Tuning a minibinder against a universal stress protein

The target is a universal stress protein from Oscillatoriales, or possibly one domain of it.

Target sequence: MFEKILVAIDLSPVSEIVFEKALSMAKLCQAKLMILHVLSSDEQGSAIVEGITGLSYYEMVELETLKSYQKRWQEYVQKGLETLKIYSQQGIDSGVIAEYSQLSGKPGRQICQAAREWNADLIIMGRRGYSGLSELILGSVSNYALHHADCSVLIVQLPQKTP

The binder is an 89-residue minibinder that meets the target mainly through two helices.

Starting sequence: SPADEGLSPGEKLERRIKAALMLALLILLDLAQEIQDGLDEILDKMLDKADKEGNEAAKKATMAGQKAVNKAHEAISAPIEKGLNPLDN

Predicted complex (target, then binder):
Amino acid sequence: MFEKILVAIDLSPVSEIVFEKALSMAKLCQAKLMILHVLSSDEQGSAIVEGITGLSYYEMVELETLKSYQKRWQEYVQKGLETLKIYSQQGIDSGVIAEYSQLSGKPGRQICQAAREWNADLIIMGRRGYSGLSELILGSVSNYALHHADCSVLIVQLPQKTP
Amino acid sequence: SPADEGLSPGEKLERRIKAALMLALLILLDLAQEIQDGLDEILDKMLDKADKEGNEAAKKATMAGQKAVNKAHEAISAPIEKGLNPLDN
């Protein structure tokens, strides 16, 4: 049975379901749970830094704009940490040994690397990754994980709505 | 009021210096991330090759390299992030 389960979450509503499935699996298997959030600018939905480094560099951005971007990034980081702490506590309250980690970088690469370093034997994640693509098409993050993980991968899919 | 309205020439200069420094630090964070992404891609290919060949020594060495790249990125990024903190005030 699985002994070390890594669950990758984002800040979308889907992630609550992904975590619930991961917690249920960890309880059934008596597995340790690692709860991972990978910070990405795509999830934050802010392009200010990318615009600044690409096109806006010549125009010199006002200080208040840079402060607002940095504040929003820090709020995103803190929201992610708070979510991780809430999920970790739910695991502990359910009798599961739960840890959490927050990383920065390309989500698919970071998920697979974290799983290898922690010796996970199962990765649990959502179908549509962080950007919320079509329900019928794997997101880039889940597609990467399926091709590059050294362990089993479970893709959590929302129940299909009746047409 | 507008950000610069009512400020002395010295206060306007200070704000421009802070903006330039903050922009420079944000660019350095982006560059550090781009460098890590490039190294991670190379190391992913090396890991895939080691797995395909059944070379456990190469696999272990590559995984140690991946860990070193993550630690180096954190060592570079942490001081830059600390430099941004006072500029938010």
């Amino acid at each position: 049975m699985f002994e070390k389960i890594l669950v990758a979450i984002d800040l979308s509503p889907v992630s609550e379901i992904v975590f619930e499935k991961a917690l249920s699996m960890a309880k059934l298997c008596q597995a340790k749970l690692m709860i991972l959030h990978v910070l990405s600018s795509d999830e934050q939905g802010s392009a200010i830094v990318e615009g600044i480094t690409g096109l806006s560099y010549y125009e010199m951005v006002e200080l208040e704009t840079l402060k607002s971007y940095q504040k929003r990034w820090q709020e995103y980081v803190q929201k992610g940490l708070e979510t991780l702490k809430i999920y970790s506590q739910q695991g502990i309250d359910s009798g599961v040994i739960a840890e959490y980690s927050q990383l920065s970088g390309k989500p698919g690469r970071q998920i697979c690397q974290a799983a290898r370093e922690w010796n996970a034997d199962l990765i649990i994640m959502g179908r549509r990754g962080y950007s919320g693509l079509s329900e019928l098409i794997l997101g880039s993050v889940s597609n990467y994980a399926l091709h590059h993980a050294d362990c089993s991968v479970l893709i959590v899919q929302l129940p299909q709505k009746t047409p | 009021s507008p950000a610069d309205e009512g400020l002395s020439p010295g206060e306007k200069l200070e704000r421009r210096i802070k903006a330039a420094l903050m922009l420079a630090l944000l660019i350095l964070l982006d560059l550090a991330q781009e460098i890590q992404d490039g190294l991670d891609e190379i190391l992913d290919k090396m890991l895939d090759k080691a797995d395909k060949e059944g070379n456990e020594a190469a696999k272990k060495a590559t995984m140690a390299g991946q860990k070193a790249v993550n630690k180096a990125h954190e060592a570079i990024s942490a001081p830059i992030e600390k430099g941004l903190n006072p500029l938010d005030n």

One side of the target's site offers nonpolar residues, including Ile48, Val49, Ile52, Leu63, Leu66 and Trp73, alongside the polar Lys67, Gln70 and Gln74. The other side is largely polar and charged, with Arg109, Gln110, Gln113, Arg116, Glu117 and Asp150.

All structures and outcomes here are computed predictions, untested by experiment. Each step makes one mutation in the baseline, meaning the best binder so far.

Step 1. Problem: Does mutating leucine 23 to methionine improve binding to the target? Solution: No; predicted binding is neither better nor worse, so Leu23 stays. From the binder's first helix, leucine rests against the target's Ile52 and Leu66. Methionine keeps Leu66 and reaches the target's Tyr58 and Val61, while binder Ile27 takes up the contact with Ile52. One nonpolar arrangement seems to replace another of similar worth.

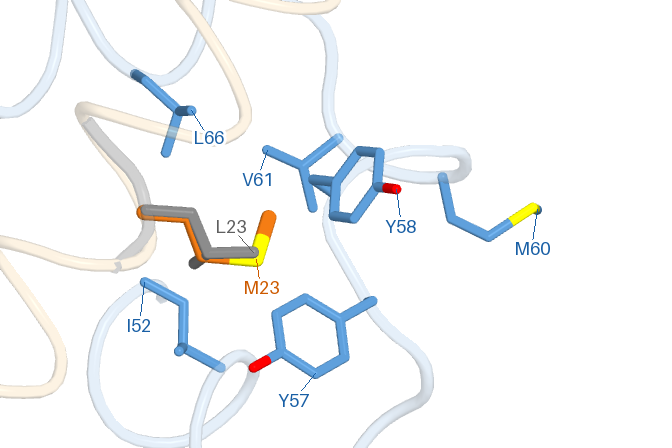
Leucine 23 to methionine, with the old side chain gray, the new one orange, and target residues, including Ile52, Tyr58, Val61 and Leu66, blue. These views use one predicted model apiece and draw its polar contacts as dashes; some don't hold up in repeat predictions, and the text doesn't count them.

Step 2. Problem: Would you expect glutamine 66 to arginine to loosen the binder's hold? Solution: No, the modelled hold is about the same, and the baseline stands. Gln66, in the second helix, only grazes the target's Gln113 and Arg116. The arginine cannot be placed reliably, so its contacts offer no explanation, though there is apparently little here to lose.

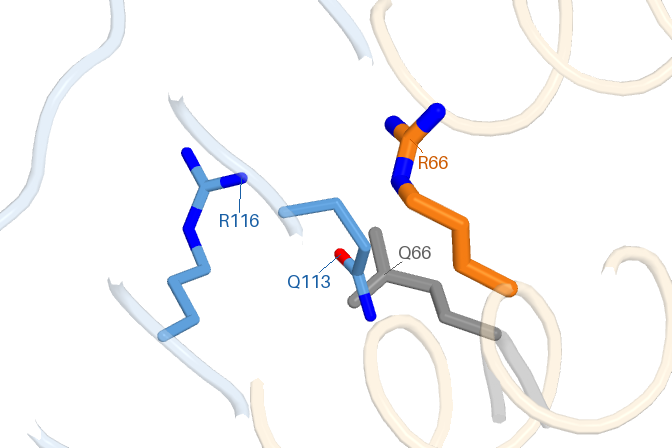
Glutamine 66 to arginine, beside target Gln113 and Arg116.

Step 3. Problem: Suppose we change alanine 3 to arginine. What happens to binding? Solution: Predicted binding stays put, and Ala3 remains. Either residue in this loop near the start of the binder touches the target's Glu64, but arginine forms no salt bridge with it. Elsewhere, binder Ala19 meets target Val61 and binder Lys67 meets target Glu117, without evident benefit.

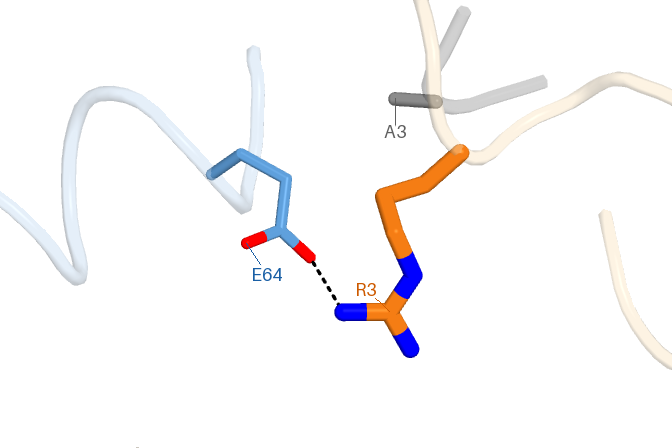
Alanine 3 to arginine, with target Glu64.

Step 4. Problem: Compared with the baseline, does the leucine 84 to lysine version bind better? Solution: No, predicted binding declines, so Leu84 is kept. This second-helix leucine lies against the target's Gln70, whereas the position of the lysine is uncertain. A flexible, charged side chain may be a poor substitute for leucine's compact nonpolar surface, but no dependable new contacts confirm that reading.

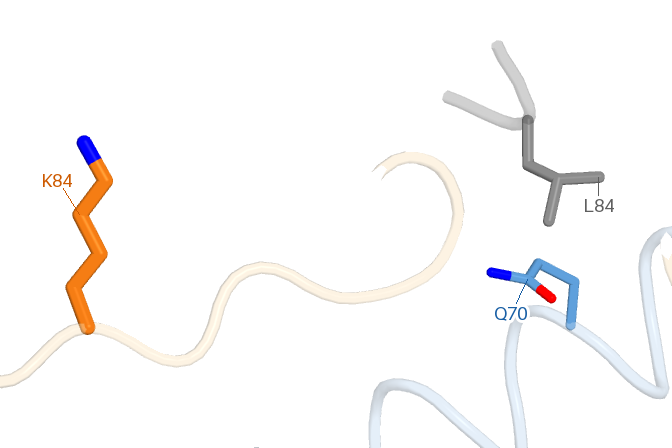
Leucine 84 to lysine near target Gln70, with the variant superimposed on the earlier design's pose.

Step 5. Problem: Is binding lower or higher after changing aspartate 40 to asparagine? Solution: Higher, by prediction, and Asn40 enters the baseline. The aspartate in the first helix lies against the target's Arg109; asparagine, similar in size but neutral, lies against Gln113. Binder Glu41 now meets Arg109, and binder Leu26 and Gln33 gain contact with target Leu66 and Ser104, respectively, while binder Asp88 leaves target Gln70. Removing an acid beside an arginine might seem costly, but this pair has no salt bridge to lose. Dropping the charge may let the helix settle better along the site.

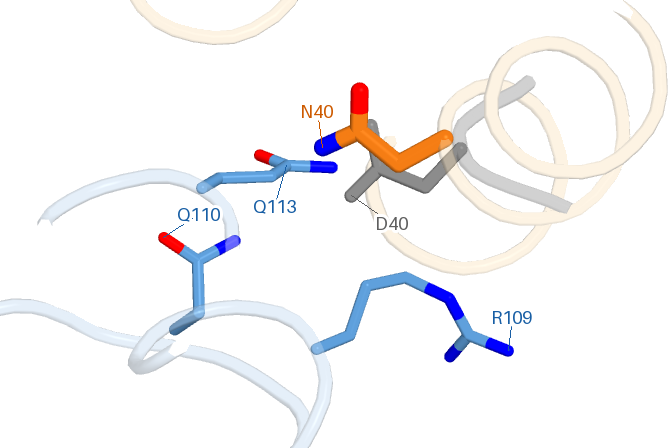
Aspartate 40 to asparagine, among target Arg109, Gln110 and Gln113.

Step 6. Problem: If we mutate lysine 18 to glutamate, does binding suffer? Solution: No, it is predicted to hold steady, and Lys18 stays. Both side chains reach from the first helix to the target's Leu63, and glutamate adds a salt bridge to target Lys67. However, binder Asn89 loses its backbone hydrogen bond to that lysine, and binder Leu26 parts from target Leu66. The gain and the losses plausibly cancel.

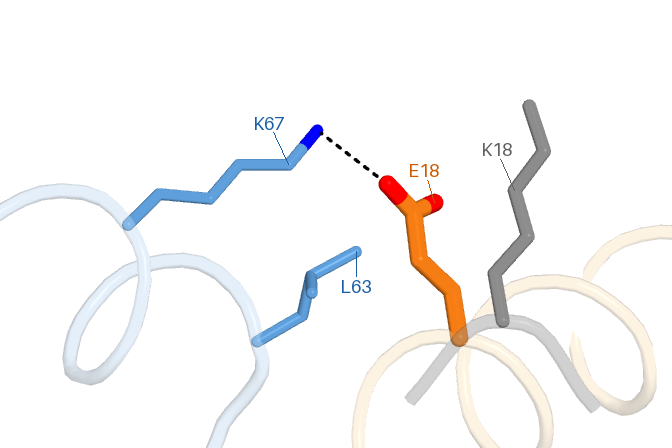
Lysine 18 to glutamate, with target Leu63 and Lys67.

Step 7. Problem: Is the alanine 19 to tyrosine variant an improvement? Solution: No, it is a large regression in predicted binding, and Ala19 is retained. The alanine's methyl group, on the first helix, sits against the target's Leu63. No reliable placement emerges for tyrosine. A reasonable inference is that the helix approaches the target too closely here to admit an aromatic ring.

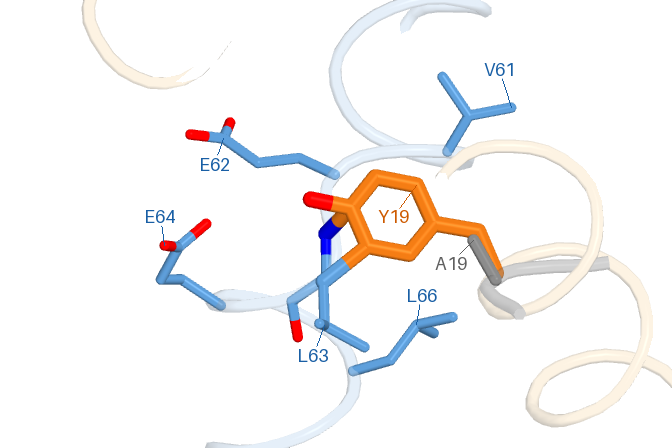
Alanine 19 to tyrosine, near target Val61, Glu62, Leu63, Glu64 and Leu66.

Step 8. Problem: Would you expect leucine 29 to arginine to loosen the hold on the target? Solution: No, it greatly tightens the predicted hold, and Arg29 joins Asn40 in the baseline. Leucine at this first-helix position makes no lasting contact. Arginine hydrogen-bonds to the target's Gln70 and lies against Trp73. Its length and flat, hydrogen-donating tip probably suit a spot where an amide adjoins an aromatic ring. The binder's second helix adjusts too: its Glu81 bonds to target Gln70, its Lys67 touches target Glu117, and its Asn70 switches a hydrogen bond from target Gln113 to Gln110.

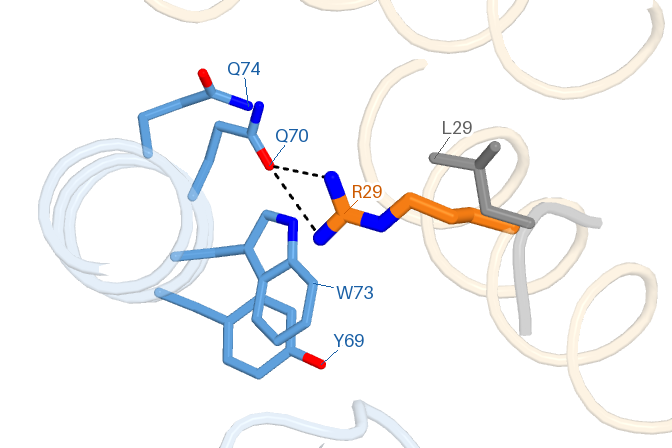
Leucine 29 to arginine, with target Tyr69, Gln70, Trp73 and Gln74.

Step 9. Problem: We next change aspartate 88 to methionine. What happens to binding? Solution: Computed binding increases, and Met88 is carried forward. In the current baseline, Asp88 at the end of the second helix touches only the target's Gln70. Methionine extends across target Lys67, Gln70 and Lys71, probably using the hydrocarbon stems of these polar residues as a packing surface. Binder Asn85 replaces Glu81 as the hydrogen-bond partner of target Gln74. Farther away, binder Leu23 regains target Ile52, and binder Asn70 recovers its bond to target Gln113.

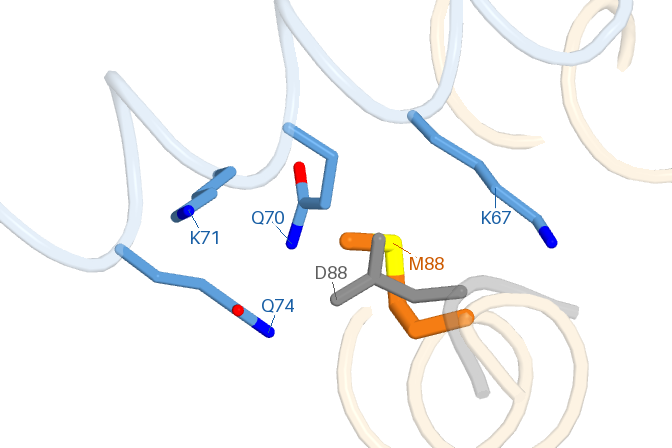
Aspartate 88 to methionine, alongside target Lys67, Gln70, Lys71 and Gln74.

Step 10. Problem: Next to the baseline, does the aspartate 51 to lysine version show improved binding? Solution: No, predicted binding is on a par, so Asp51 remains. This first-helix acid sits near the like charge of target Asp150. Lysine makes a salt bridge there, but comes close to the positive target Arg116, and binder Lys59 loses its own bridge to Asp150. The charges appear merely to trade places. New contacts from binder Asp30 to target Ile48 and from binder Gln66 to target Arg116 do not tip the balance.

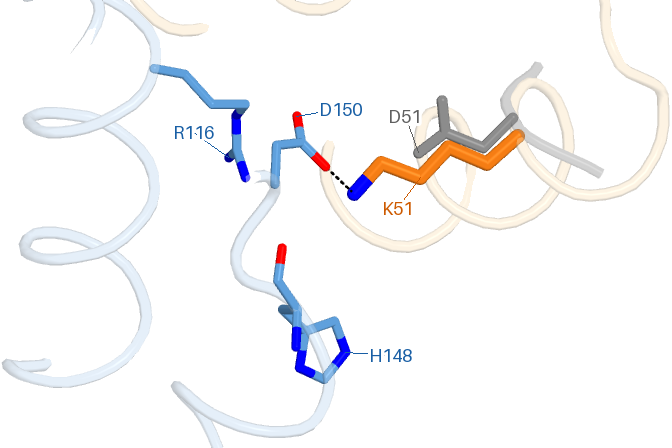
Aspartate 51 to lysine, with target Arg116, His148 and Asp150.

Step 11. Problem: Is binding lower or higher after mutating methionine 22 to glutamine? Solution: Much lower in the prediction, so Met22 stays. Methionine on the first helix nestles against the target's Leu66 and Lys67. Glutamine keeps these neighbours and even hydrogen-bonds to the backbone of Leu66. Meanwhile, binder Arg15 loses target Leu63, and binder Gln33 swaps packing for a hydrogen bond at target Ser104. The likely lesson is that an added hydrogen bond need not repay the cost of putting a polar amide against a nonpolar patch.

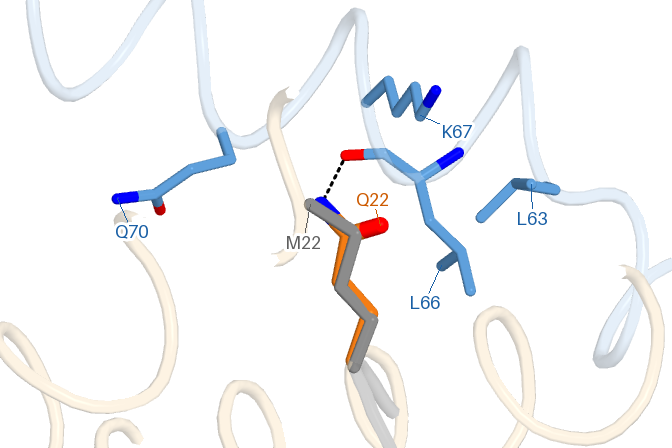
Methionine 22 to glutamine, among target Leu63, Leu66, Lys67 and Gln70.

Step 12. Problem: If we change serine 1 to lysine, does binding suffer? Solution: No, it is expected to hold steady, and the baseline keeps Ser1. Serine hydrogen-bonds to the target's Glu62, while lysine finds no consistent partner. A bond at the tip of a terminal loop, where chains tend to be mobile, seems to count for little.

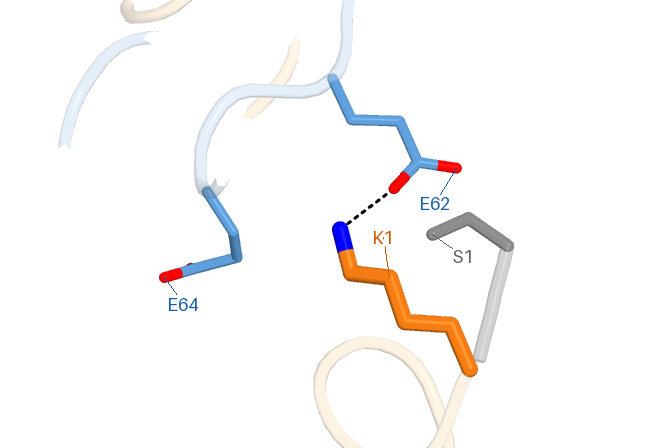
Serine 1 to lysine near target Glu62 and Glu64, with the old binder superimposed on the new pose.

Step 13. Problem: Does aspartate 30 to histidine improve binding? Solution: No; modelled binding is neither better nor worse, and Asp30 stays. From the first helix, aspartate hydrogen-bonds to the backbone of target Ile48 and Val49 and leans on Val49. Histidine makes no persistent contact, and binder Leu26 also loses Ile48. The contacts do not explain why these losses are tolerated.

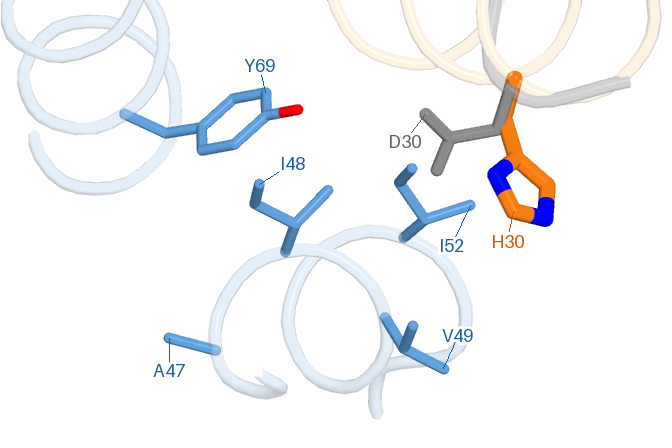
Aspartate 30 to histidine, with target Ala47, Ile48, Val49, Ile52 and Tyr69.

Step 14. Problem: Would you expect methionine 88 to tyrosine to loosen the binder's grip? Solution: Yes, the predicted grip loosens, so Met88 is retained. Tyrosine still touches the target's Lys67 and Gln70, but meets Gln74 in place of Lys71. The hydrogen bond to Gln74 passes from binder Asn85 back to Glu81, and binder Asp30 loses its contacts with target Val49. Since methionine outperforms both a short acid and a bulky ring, a flexible nonpolar chain may fit this surface best.

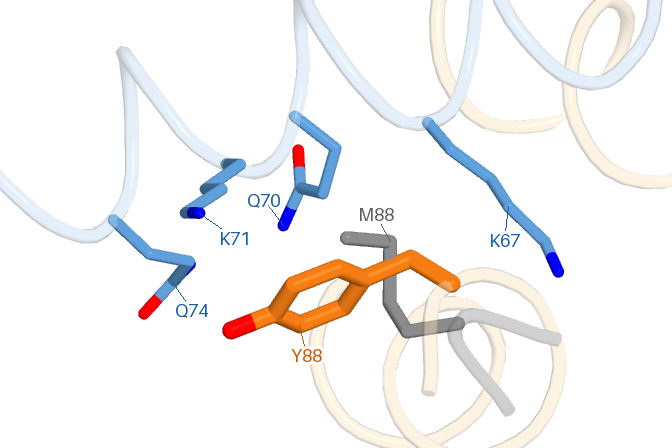
Methionine 88 to tyrosine, alongside target Lys67, Gln70, Lys71 and Gln74.

Step 15. Problem: Suppose we mutate asparagine 40 to leucine. What happens to binding? Solution: Predicted binding stays put, and Asn40 remains. In the current baseline asparagine rests on the target's Arg109, and leucine does likewise, although binder Lys59 loses its salt bridge to target Asp150. Because leucine does about as well, the advantage over aspartate probably comes from removing the charge, with no special need for an amide.

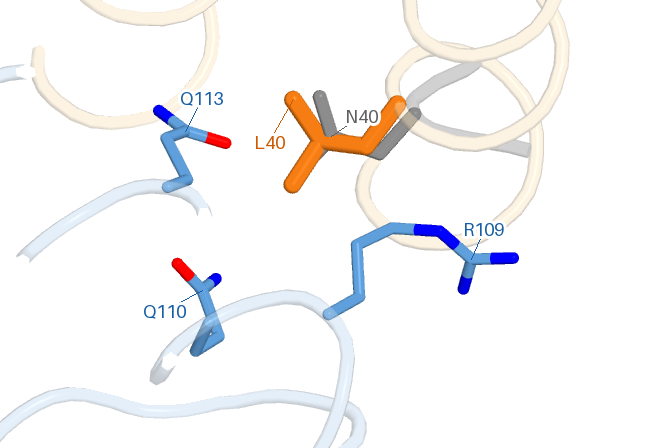
Asparagine 40 to leucine, among target Arg109, Gln110 and Gln113.

The best design of the series carries aspartate 40 to asparagine, leucine 29 to arginine and aspartate 88 to methionine. It is predicted to bind far better than the start, and its interface is modelled with confidence.

Final sequence: SPADEGLSPGEKLERRIKAALMLALLILRDLAQEIQDGLNEILDKMLDKADKEGNEAAKKATMAGQKAVNKAHEAISAPIEKGLNPLMN

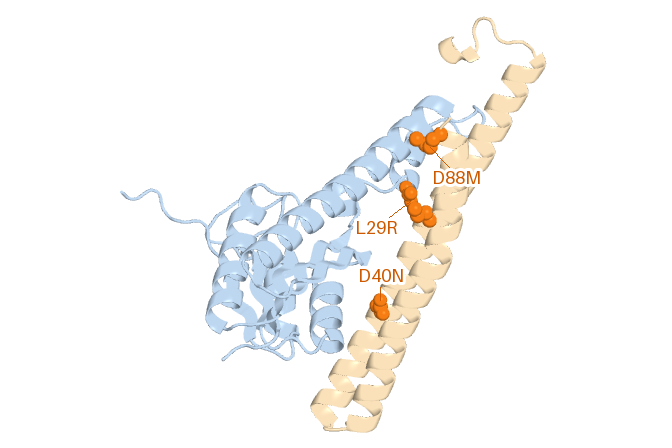
The whole final complex, with the target pale blue, the binder pale orange, and side chains that differ from the start as orange spheres.

What does this target want from a binder? The predictions favor a close fit along the target helix running from Leu63 to Gln74. On the binder's first helix, that means a small Ala19 against Leu63, a nonpolar Met22 against Leu66 and Lys67, and a long, hydrogen-donating Arg29 reaching Gln70 and Trp73. On the second, it means nonpolar Leu84 and flexible Met88 around target Gln70. Across the site, near target Arg109, they favor a neutral residue at binder position 40, whether asparagine or leucine.

They argue against a bulky ring at binder position 19 or a polar amide at 22 above all, and also against lysine at 84, aspartate at 40, and aspartate or tyrosine at 88. The mutations tried at 1, 3, 18, 23, 30, 51 and 66 make little predicted difference, even when they add a salt bridge, so weigh each new contact against what it displaces.